Engineer: The target is a putative transcriptional regulator from Gammaproteobacteria: MYHYIESGLNTIWLANGFHQTEIEGESYVSIEDIAGLHGSIARALVACERPLQADEIRFLRVEMNMSQKALAELLGVDVQTVARWEKAQSSLPRMTDVMLRMLYLESVNESSRVGACLRMLAQAGVASSMEKLVFEERNHAWRRSS

The starting minibinder is: MKYVIFINDKDKGFILIYKDGDRVRVLYEGYLVYILENGEVIPYDDVEIDDDDLIEKLLKIAKKVIKKVLK

Folding the sequences together gives this model.
């Protein structure tokens, strides 16, 4: 498996869909359909039955193609507030967690129920952040395999 | 054509460079640092990089990857 830490997430593992390539003496890794992979990762994150972690907040923001300043303006907070969330220097409020998930789903034309998401997070216990997320490419599509 | 990850530089961190439509996204340690579009470098202002050598290294790597891998 490939430990895909270049995503900014240390929990992402690829079962396949990666290839090592050497060009002019330098080693590169190529990934099949990296945009589809990032979409699958983001969907797995917003479906997690636990609070989003700092690096996951950043991942979703970057996937929505937003700067920290743009997100702060959208949420009506100071840019340093967003920066602190992404560095785990302050906890993400539950309503902001829900809003980030909804913003991502809207950006990919999917819907979600705010009440269901709020109830899920209200019931969530302490979740492990070190859980591995394994992704597999099959038939030109990425899916979470564990 | 597949996107490319540049794996390297334990001392300076992890760099991810990939194509998203007509744009090339350059990420450093999970932060979106640059978008390269139509020969222009578009910086994002949410990453503080104090090292001018790192900035030049990131741009050099991104341009090299575009020419050699992300055609």
């Amino acid at each position: 498996m490939y430990h895909y830490i270049e995503s900014g997430l240390n929990t992402i593992w690829l079962a396949n869909g990666f290839h090592q390539t050497e060009i002019e003496g330098e080693s590169y890794v190529s990934i099949e359909d990296i945009a589809g992979l990032h979409g699958s990762i983001a969907r797995a994150l917003v479906a997690c039955e636990r609070p989003l972690q700092a690096d996951e907040i950043r991942f979703l923001r970057v996937e929505m193609n937003m700067s920290q300043k743009a997100l702060a303006e959208l949420l009506g907070v100071d840019v340093q507030t967003v920066a602190r969330w992404e560095k785990a220097q302050s906890s993400l409020p539950r309503m902001t967690d829900v809003m980030l998930r909804m913003l991502y789903l809207e950006s990919v034309n999917e819907s979600s129920r705010v009440g269901a998401c709020l109830r899920m997070l209200a019931q969530a216990g302490v979740a492990s952040s070190m859980e591995k997320l394994v992704f597999e490419e099959r038939n030109h599509a990425w899916r979470r395999s564990s | 054509m597949k996107y490319v990850i540049f794996i390297n530089d334990k001392d300076k961190g992890f760099i991810l460079i990939y194509k998203d439509g007509d744009r090339v996204r350059v990420l450093y340690e999970g932060y979106l640092v640059y978008i390269l579009e139509n020969g222009e470098v578009i910086p994002y202002d949410d990453v503080e990089i104090d090292d001018d050598d790192l900035i030049e290294k990131l741009l050099k790597i991104a341009k090299k990857v575009i020419k050699k891998v992300l055609k």

Analyst: Every structure and outcome here comes from prediction rather than measurement.

Engineer: The first candidate makes the binder swap R25E. What does the arginine touch, and what happens without it?

Analyst: Arg25 lies against target Val62, hydrogen-bonds to its backbone and to Asn65, and forms a salt bridge with Glu63. The candidate ranks worse, so the start remains our reference. Glu25 finds no lasting partner, probably because a shorter, negative side chain cannot donate those hydrogen bonds or pair with an acid.

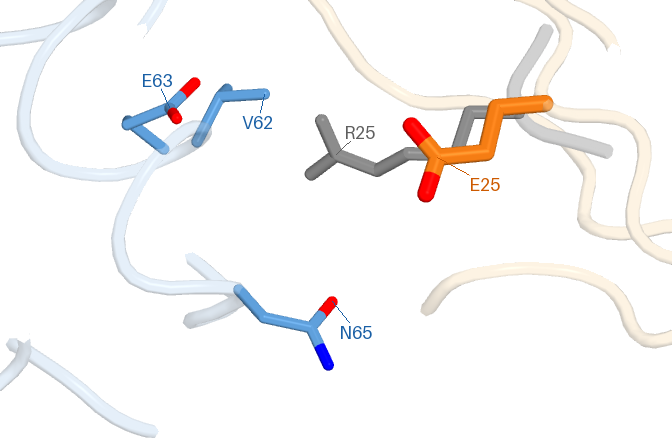
R25E beside target Val62, Glu63 and Asn65, with the old side chain gray, the new one orange and target residues blue. Dashes in these pictures mark polar contacts in a single prediction; a bond that most other predictions lack is treated as absent in the text.

Engineer: What about F14N with V69F?

Analyst: Loop residue Phe14 rests on target Ile5 and Glu6, while Val69, in the binder's helix, grazes target Ile23. This pair ranks better and becomes the reference. Asn14 keeps the same neighbours, Phe69 settles against Ile23, and binder Ile5 and Tyr44 gain contact with target Ser30 and Met66, respectively. The larger ring at 69 may bury more hydrophobic surface, but neither swap is tested alone.

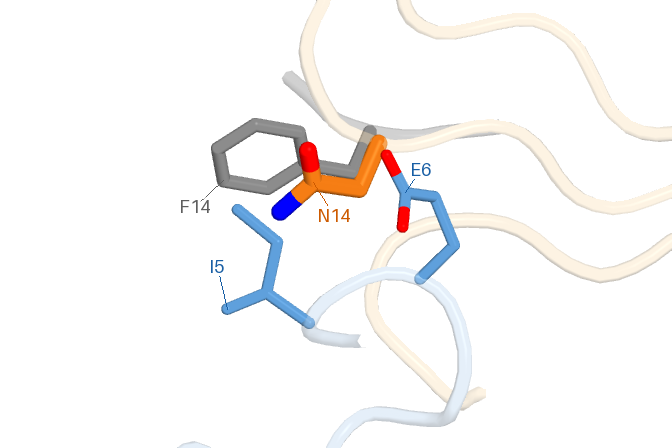
F14N beside target Ile5 and Glu6.

Engineer: How does N8Q fare?

Analyst: Asn8, in a binder loop, hydrogen-bonds to target Glu6. The ranking is about the same, and the swap is not kept. Gln8 only brushes target Tyr2 and Glu6, which suggests that the hydrogen bond contributes little.

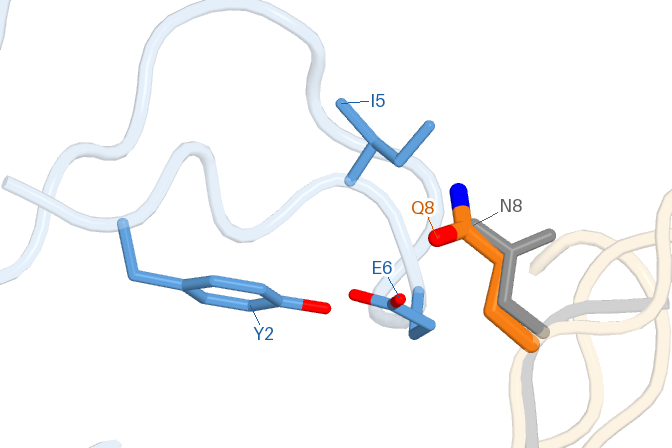
N8Q near target Tyr2, Ile5 and Glu6.

Engineer: And I5V, L27I and Y44F together?

Analyst: In the binder's loops, Ile5 contacts target Tyr28 and Ser30, while Tyr44 lies on target Met66 and Ser67 and hydrogen-bonds to the Asn65 backbone. Leu27, on the binder's second strand, skims target Val62. The candidate ranks better, so all three swaps carry forward. Phe44 lacks the bonding hydroxyl but sits against Asn65, Met66 and Ser67. Val5 and Ile27 make only faint contacts. These changes don't clearly explain the gain.

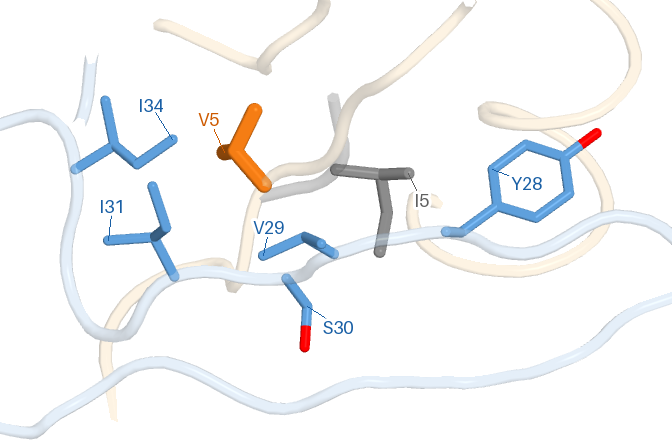
I5V among target Tyr28, Val29, Ser30, Ile31 and Ile34.

Engineer: What comes of the loop swaps K2E, F6P and V47E?

Analyst: Lys2 hardly reaches target Asp33, Phe6 leans on target Tyr28 and Val29, and Val47 has no consistent partner. The ranking holds about level, and the reference stands. Pro6 retains Tyr28, Glu2 remains marginal, the Glu47 backbone hydrogen-bonds to target Gln68, and binder Ile7 meets target Ser27. The effects may be small or may cancel.

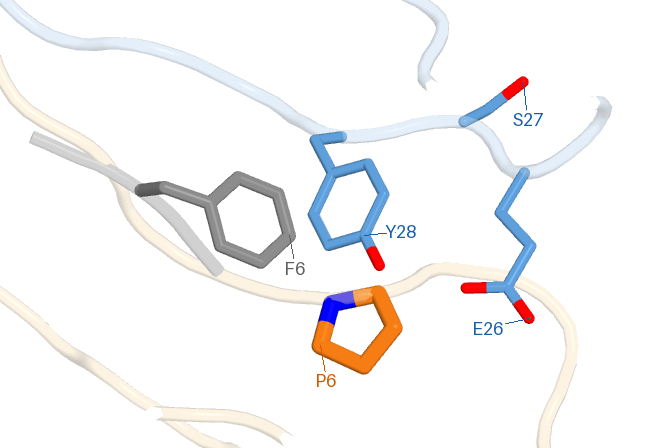
F6P near target Glu26, Ser27 and Tyr28, with the old binder overlaid on the new pose.

Engineer: Suppose F6P comes with N14R and F69V.

Analyst: In the reference, Phe6 touches target Tyr28 and Val29, Asn14 touches target Ile5 and Glu6, and Phe69 covers target Thr21 and Ile23. This candidate roughly ties and is set aside. Pro6 makes a backbone-to-backbone hydrogen bond with Val29, Arg14 bonds to the backbone of target Ile5, and Val69 keeps Ile23. The new bonds might offset the smaller side chain at 69, though the effects can't be separated.

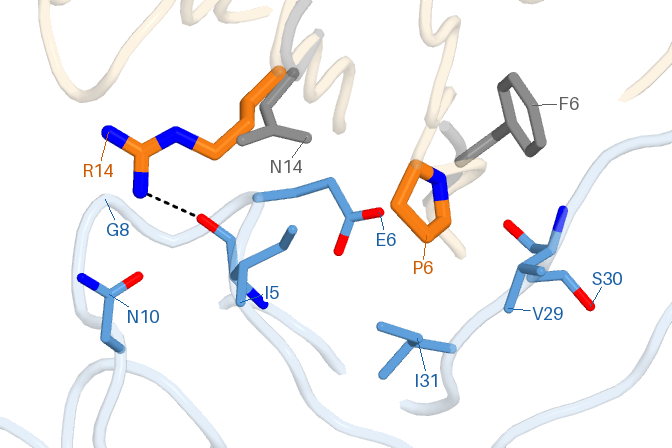
F6P and N14R with target residues including Ile5, Glu6, Gly8 and Val29.

Engineer: Where do V5L, R25S and Y31W land?

Analyst: Val5 lightly touches target Val29, Ser30, Ile31 and Ile34. Arg25 engages target Val62, Glu63 and Asn65, and Tyr31, on the binder's third strand, lies against target Arg58 and hydrogen-bonds to it. The combination ranks far worse and is dropped. Ser25 loses the arginine's contacts, Trp31 touches Arg58 and target Lys87 without the hydrogen bond, and Leu5 stays peripheral. Lost polar bonds at either 25 or 31 could be responsible.

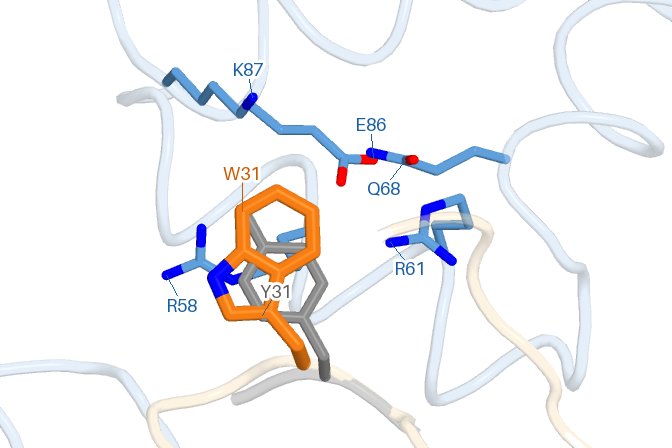
Y31W with target Arg58, Arg61, Gln68, Glu86 and Lys87.

Engineer: What does E48D do?

Analyst: Glu48 sits in a binder loop with no stable hold on the target. With aspartate the design ranks better, giving a new reference. Asp48 hydrogen-bonds to target Gln68 and forms a salt bridge with target Lys87, while binder Val47 now meets target Val79. The shorter side chain seems to place the same charge more usefully, enough to outweigh the nearby negative charge of target Glu86.

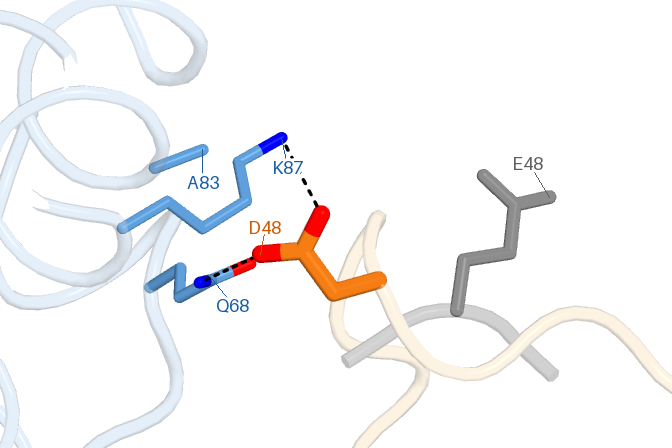
E48D near target Gln68, Ala83 and Lys87, with the old binder overlaid on the new pose.

Engineer: How about G30Y?

Analyst: Gly30, in a binder loop, just grazes target Ser7, Gly8, Arg58 and Val62. Tyrosine ranks far worse, so glycine stays. The ring contacts target Glu6, Ser7, Gly8 and Arg58, but binder Asn14 loses target Ile5, and binder Leu16 loses target Tyr4 and Ile34. Making room for it probably displaces the neighbouring interface.

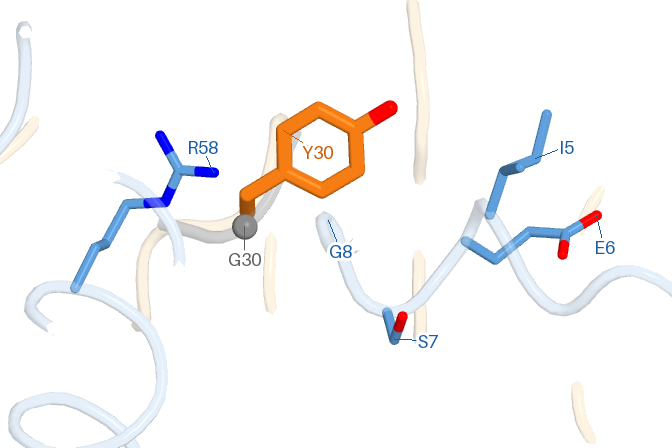
G30Y among target Ile5, Glu6, Ser7, Gly8 and Arg58.

Engineer: What happens with R25V?

Analyst: Arg25, on the binder's second strand, still has its network with target Val62, Glu63 and Asn65. The result is a far worse ranking, and the reference is unchanged. Val25 makes no lasting contact, binder Tyr18 loses its hydrogen bond to target His38, and both Tyr18 and binder Asp20 leave target Ala35. Valine is neutral, so losing arginine's reach and bonds appears harmful even without charge repulsion.

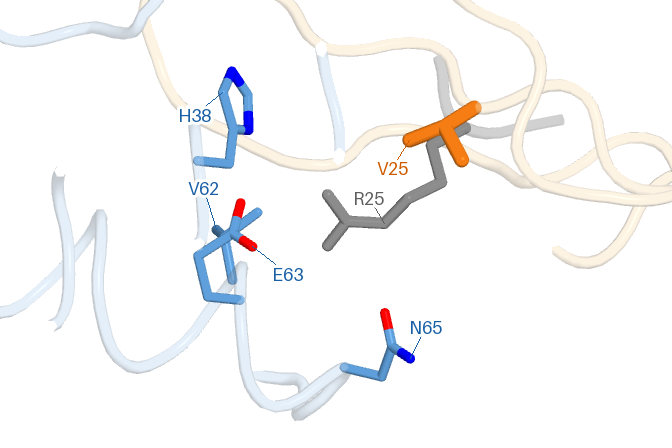
R25V with target His38, Val62, Glu63 and Asn65.

Engineer: And F6L paired with G30Q?

Analyst: Phe6 now only skims target Tyr28 and Val29, and Gly30 lies close to target Ser7, Gly8, Arg58 and Val62. Together the swaps rank far worse, and neither is kept. Leu6 gains a backbone hydrogen bond with Val29, and Gln30 bonds to Arg58. However, binder Asn14, Leu16 and Leu32 lose target Ile5, Ile34 and Val62, respectively. The resemblance to G30Y points to crowding at 30, although F6L may contribute.

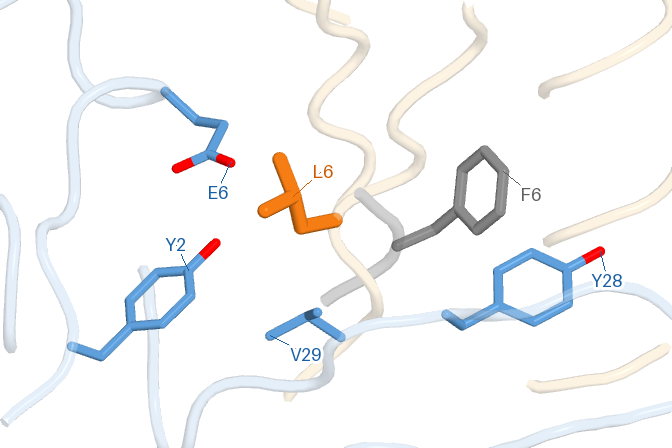
F6L near target Tyr2, Glu6, Tyr28 and Val29.

Engineer: How does a candidate with D20Y, R25N and V47S compare?

Analyst: Asp20, on the binder's first strand, touches target Ala35, and Arg25 holds target Val62, Glu63 and Asn65. Val47 contacts target Val79 and bonds through its backbone to target Gln68. This one ranks far worse and is discarded. Tyr20 keeps Ala35, Ser47 trades Val79 for further bonding to Gln68, and Asn25 has no steady partner. Given R25V, arginine's loss could be enough to explain the drop.

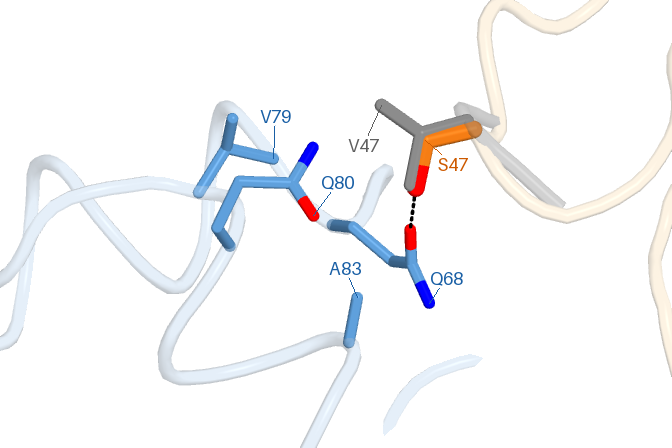
V47S beside target Gln68, Val79, Gln80 and Ala83.

Engineer: What of N14L with Y31L?

Analyst: Asn14 rests on target Ile5 and Glu6, and Tyr31 both touches and hydrogen-bonds to target Arg58. The pair ranks far worse, leaving the reference in place. Both leucines keep those neighbours, but Leu31 cannot form the hydrogen bond, and binder Val47 loses its bond to target Gln68. The Y31W candidate also lacks the Arg58 bond, so the hydroxyl may matter, though position 31 never changes alone.

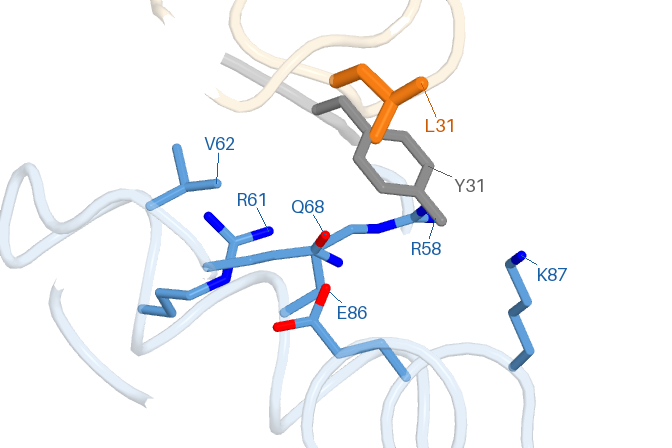
Y31L with target residues including Arg58, Arg61, Val62 and Gln68.

Engineer: What is the outcome of L16F?

Analyst: Leu16, on the binder's first strand, nestles against target Tyr4, Glu6 and Ile34. Phenylalanine ranks far worse, so leucine remains. Phe16 keeps those partners and adds target His38, but binder Asn14 comes away from target Ile5 and Glu6, and binder Tyr18 from target Ala35. The rigid ring may wedge the surfaces apart.

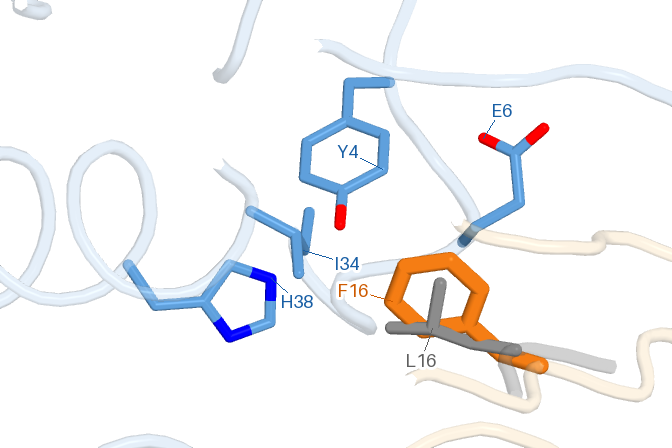
L16F among target Tyr4, Glu6, Ile34 and His38.

Engineer: And K2E by itself?

Analyst: Lys2 makes only glancing contact with target Glu32. The ranking is essentially unchanged, and the swap is left out. Glu2 has no regular partner, and binder Leu16 loses target Tyr4. Position 2 seems too peripheral for its charge to matter much.

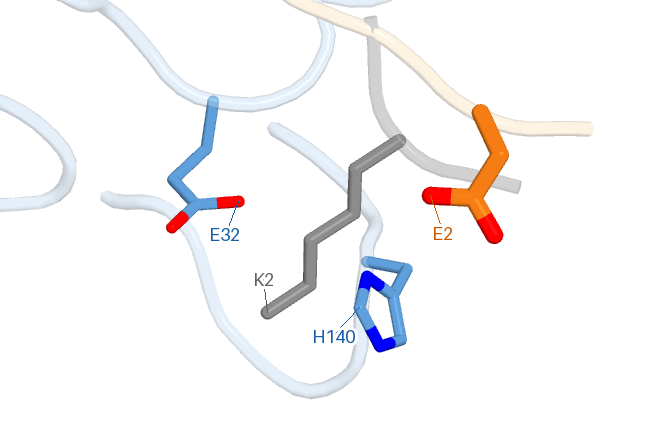
K2E with target Glu32 and His140.

Engineer: How does F6P do alone?

Analyst: Phe6 brushes target Tyr28 and Val29. The candidate ranks about level with the reference, which stays. Pro6 rests against Tyr28, while binder Leu16 loses target Ile34. As the earlier proline candidates also suggest, this loop apparently doesn't need an aromatic ring.

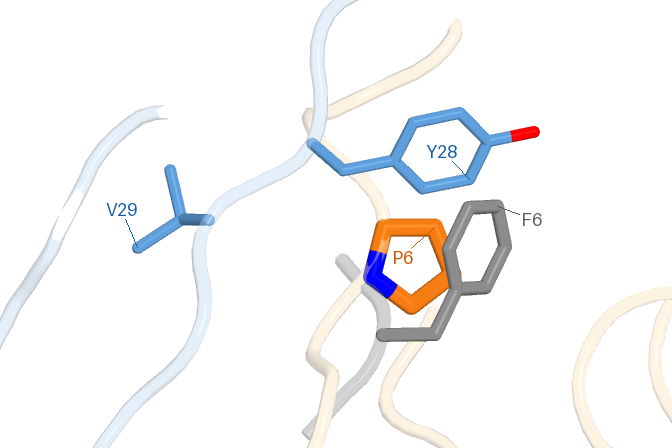
F6P beside target Tyr28 and Val29.

Engineer: Which design is best overall?

Analyst: The one carrying I5V, F14N, L27I, Y44F, E48D and V69F. It ranks far better than the start, and its interface is predicted with confidence: MKYVVFINDKDKGNILIYKDGDRVRVIYEGYLVYILENGEVIPFDDVDIDDDDLIEKLLKIAKKVIKKFLK

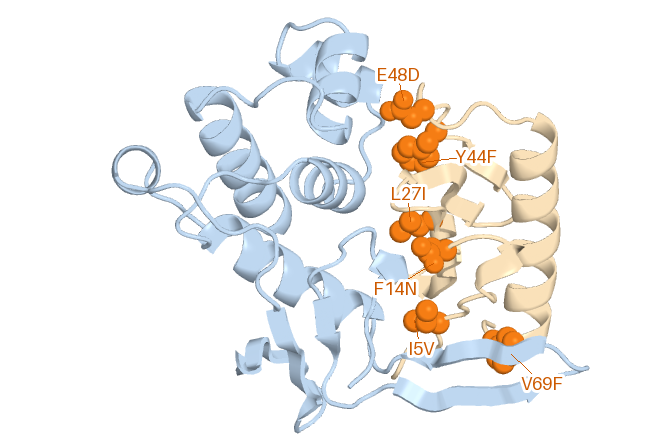
The final complex, with the target pale blue, the binder pale orange and side chains that differ from the start as orange spheres.

Engineer: So what does this target want from a binder?

Analyst: The predictions favor arginine at binder position 25, long and positive enough to engage target Val62, Glu63 and Asn65. They also favor a short acid at 48 facing target Gln68 and Lys87, leucine at 16 against target Tyr4 and Ile34, and glycine at 30. Single swaps support each of these.

Less directly, they favor Tyr31 bonding to target Arg58, Phe44 along target Asn65 to Ser67, and Phe69 on target Ile23 and Tyr28. The modelled interface also includes binder Tyr18 bonding to target His38, binder Leu32 on target Val62, and binder Asp46 paired with target Arg61, though no swap tests them.

Binder positions 2, 6 and 8 look tolerant. The predictions argue against replacing Arg25, adding bulk at 16 or 30, and probably removing the Tyr31 hydroxyl. A larger side chain that gains contacts of its own can still rank worse when its neighbours lose theirs.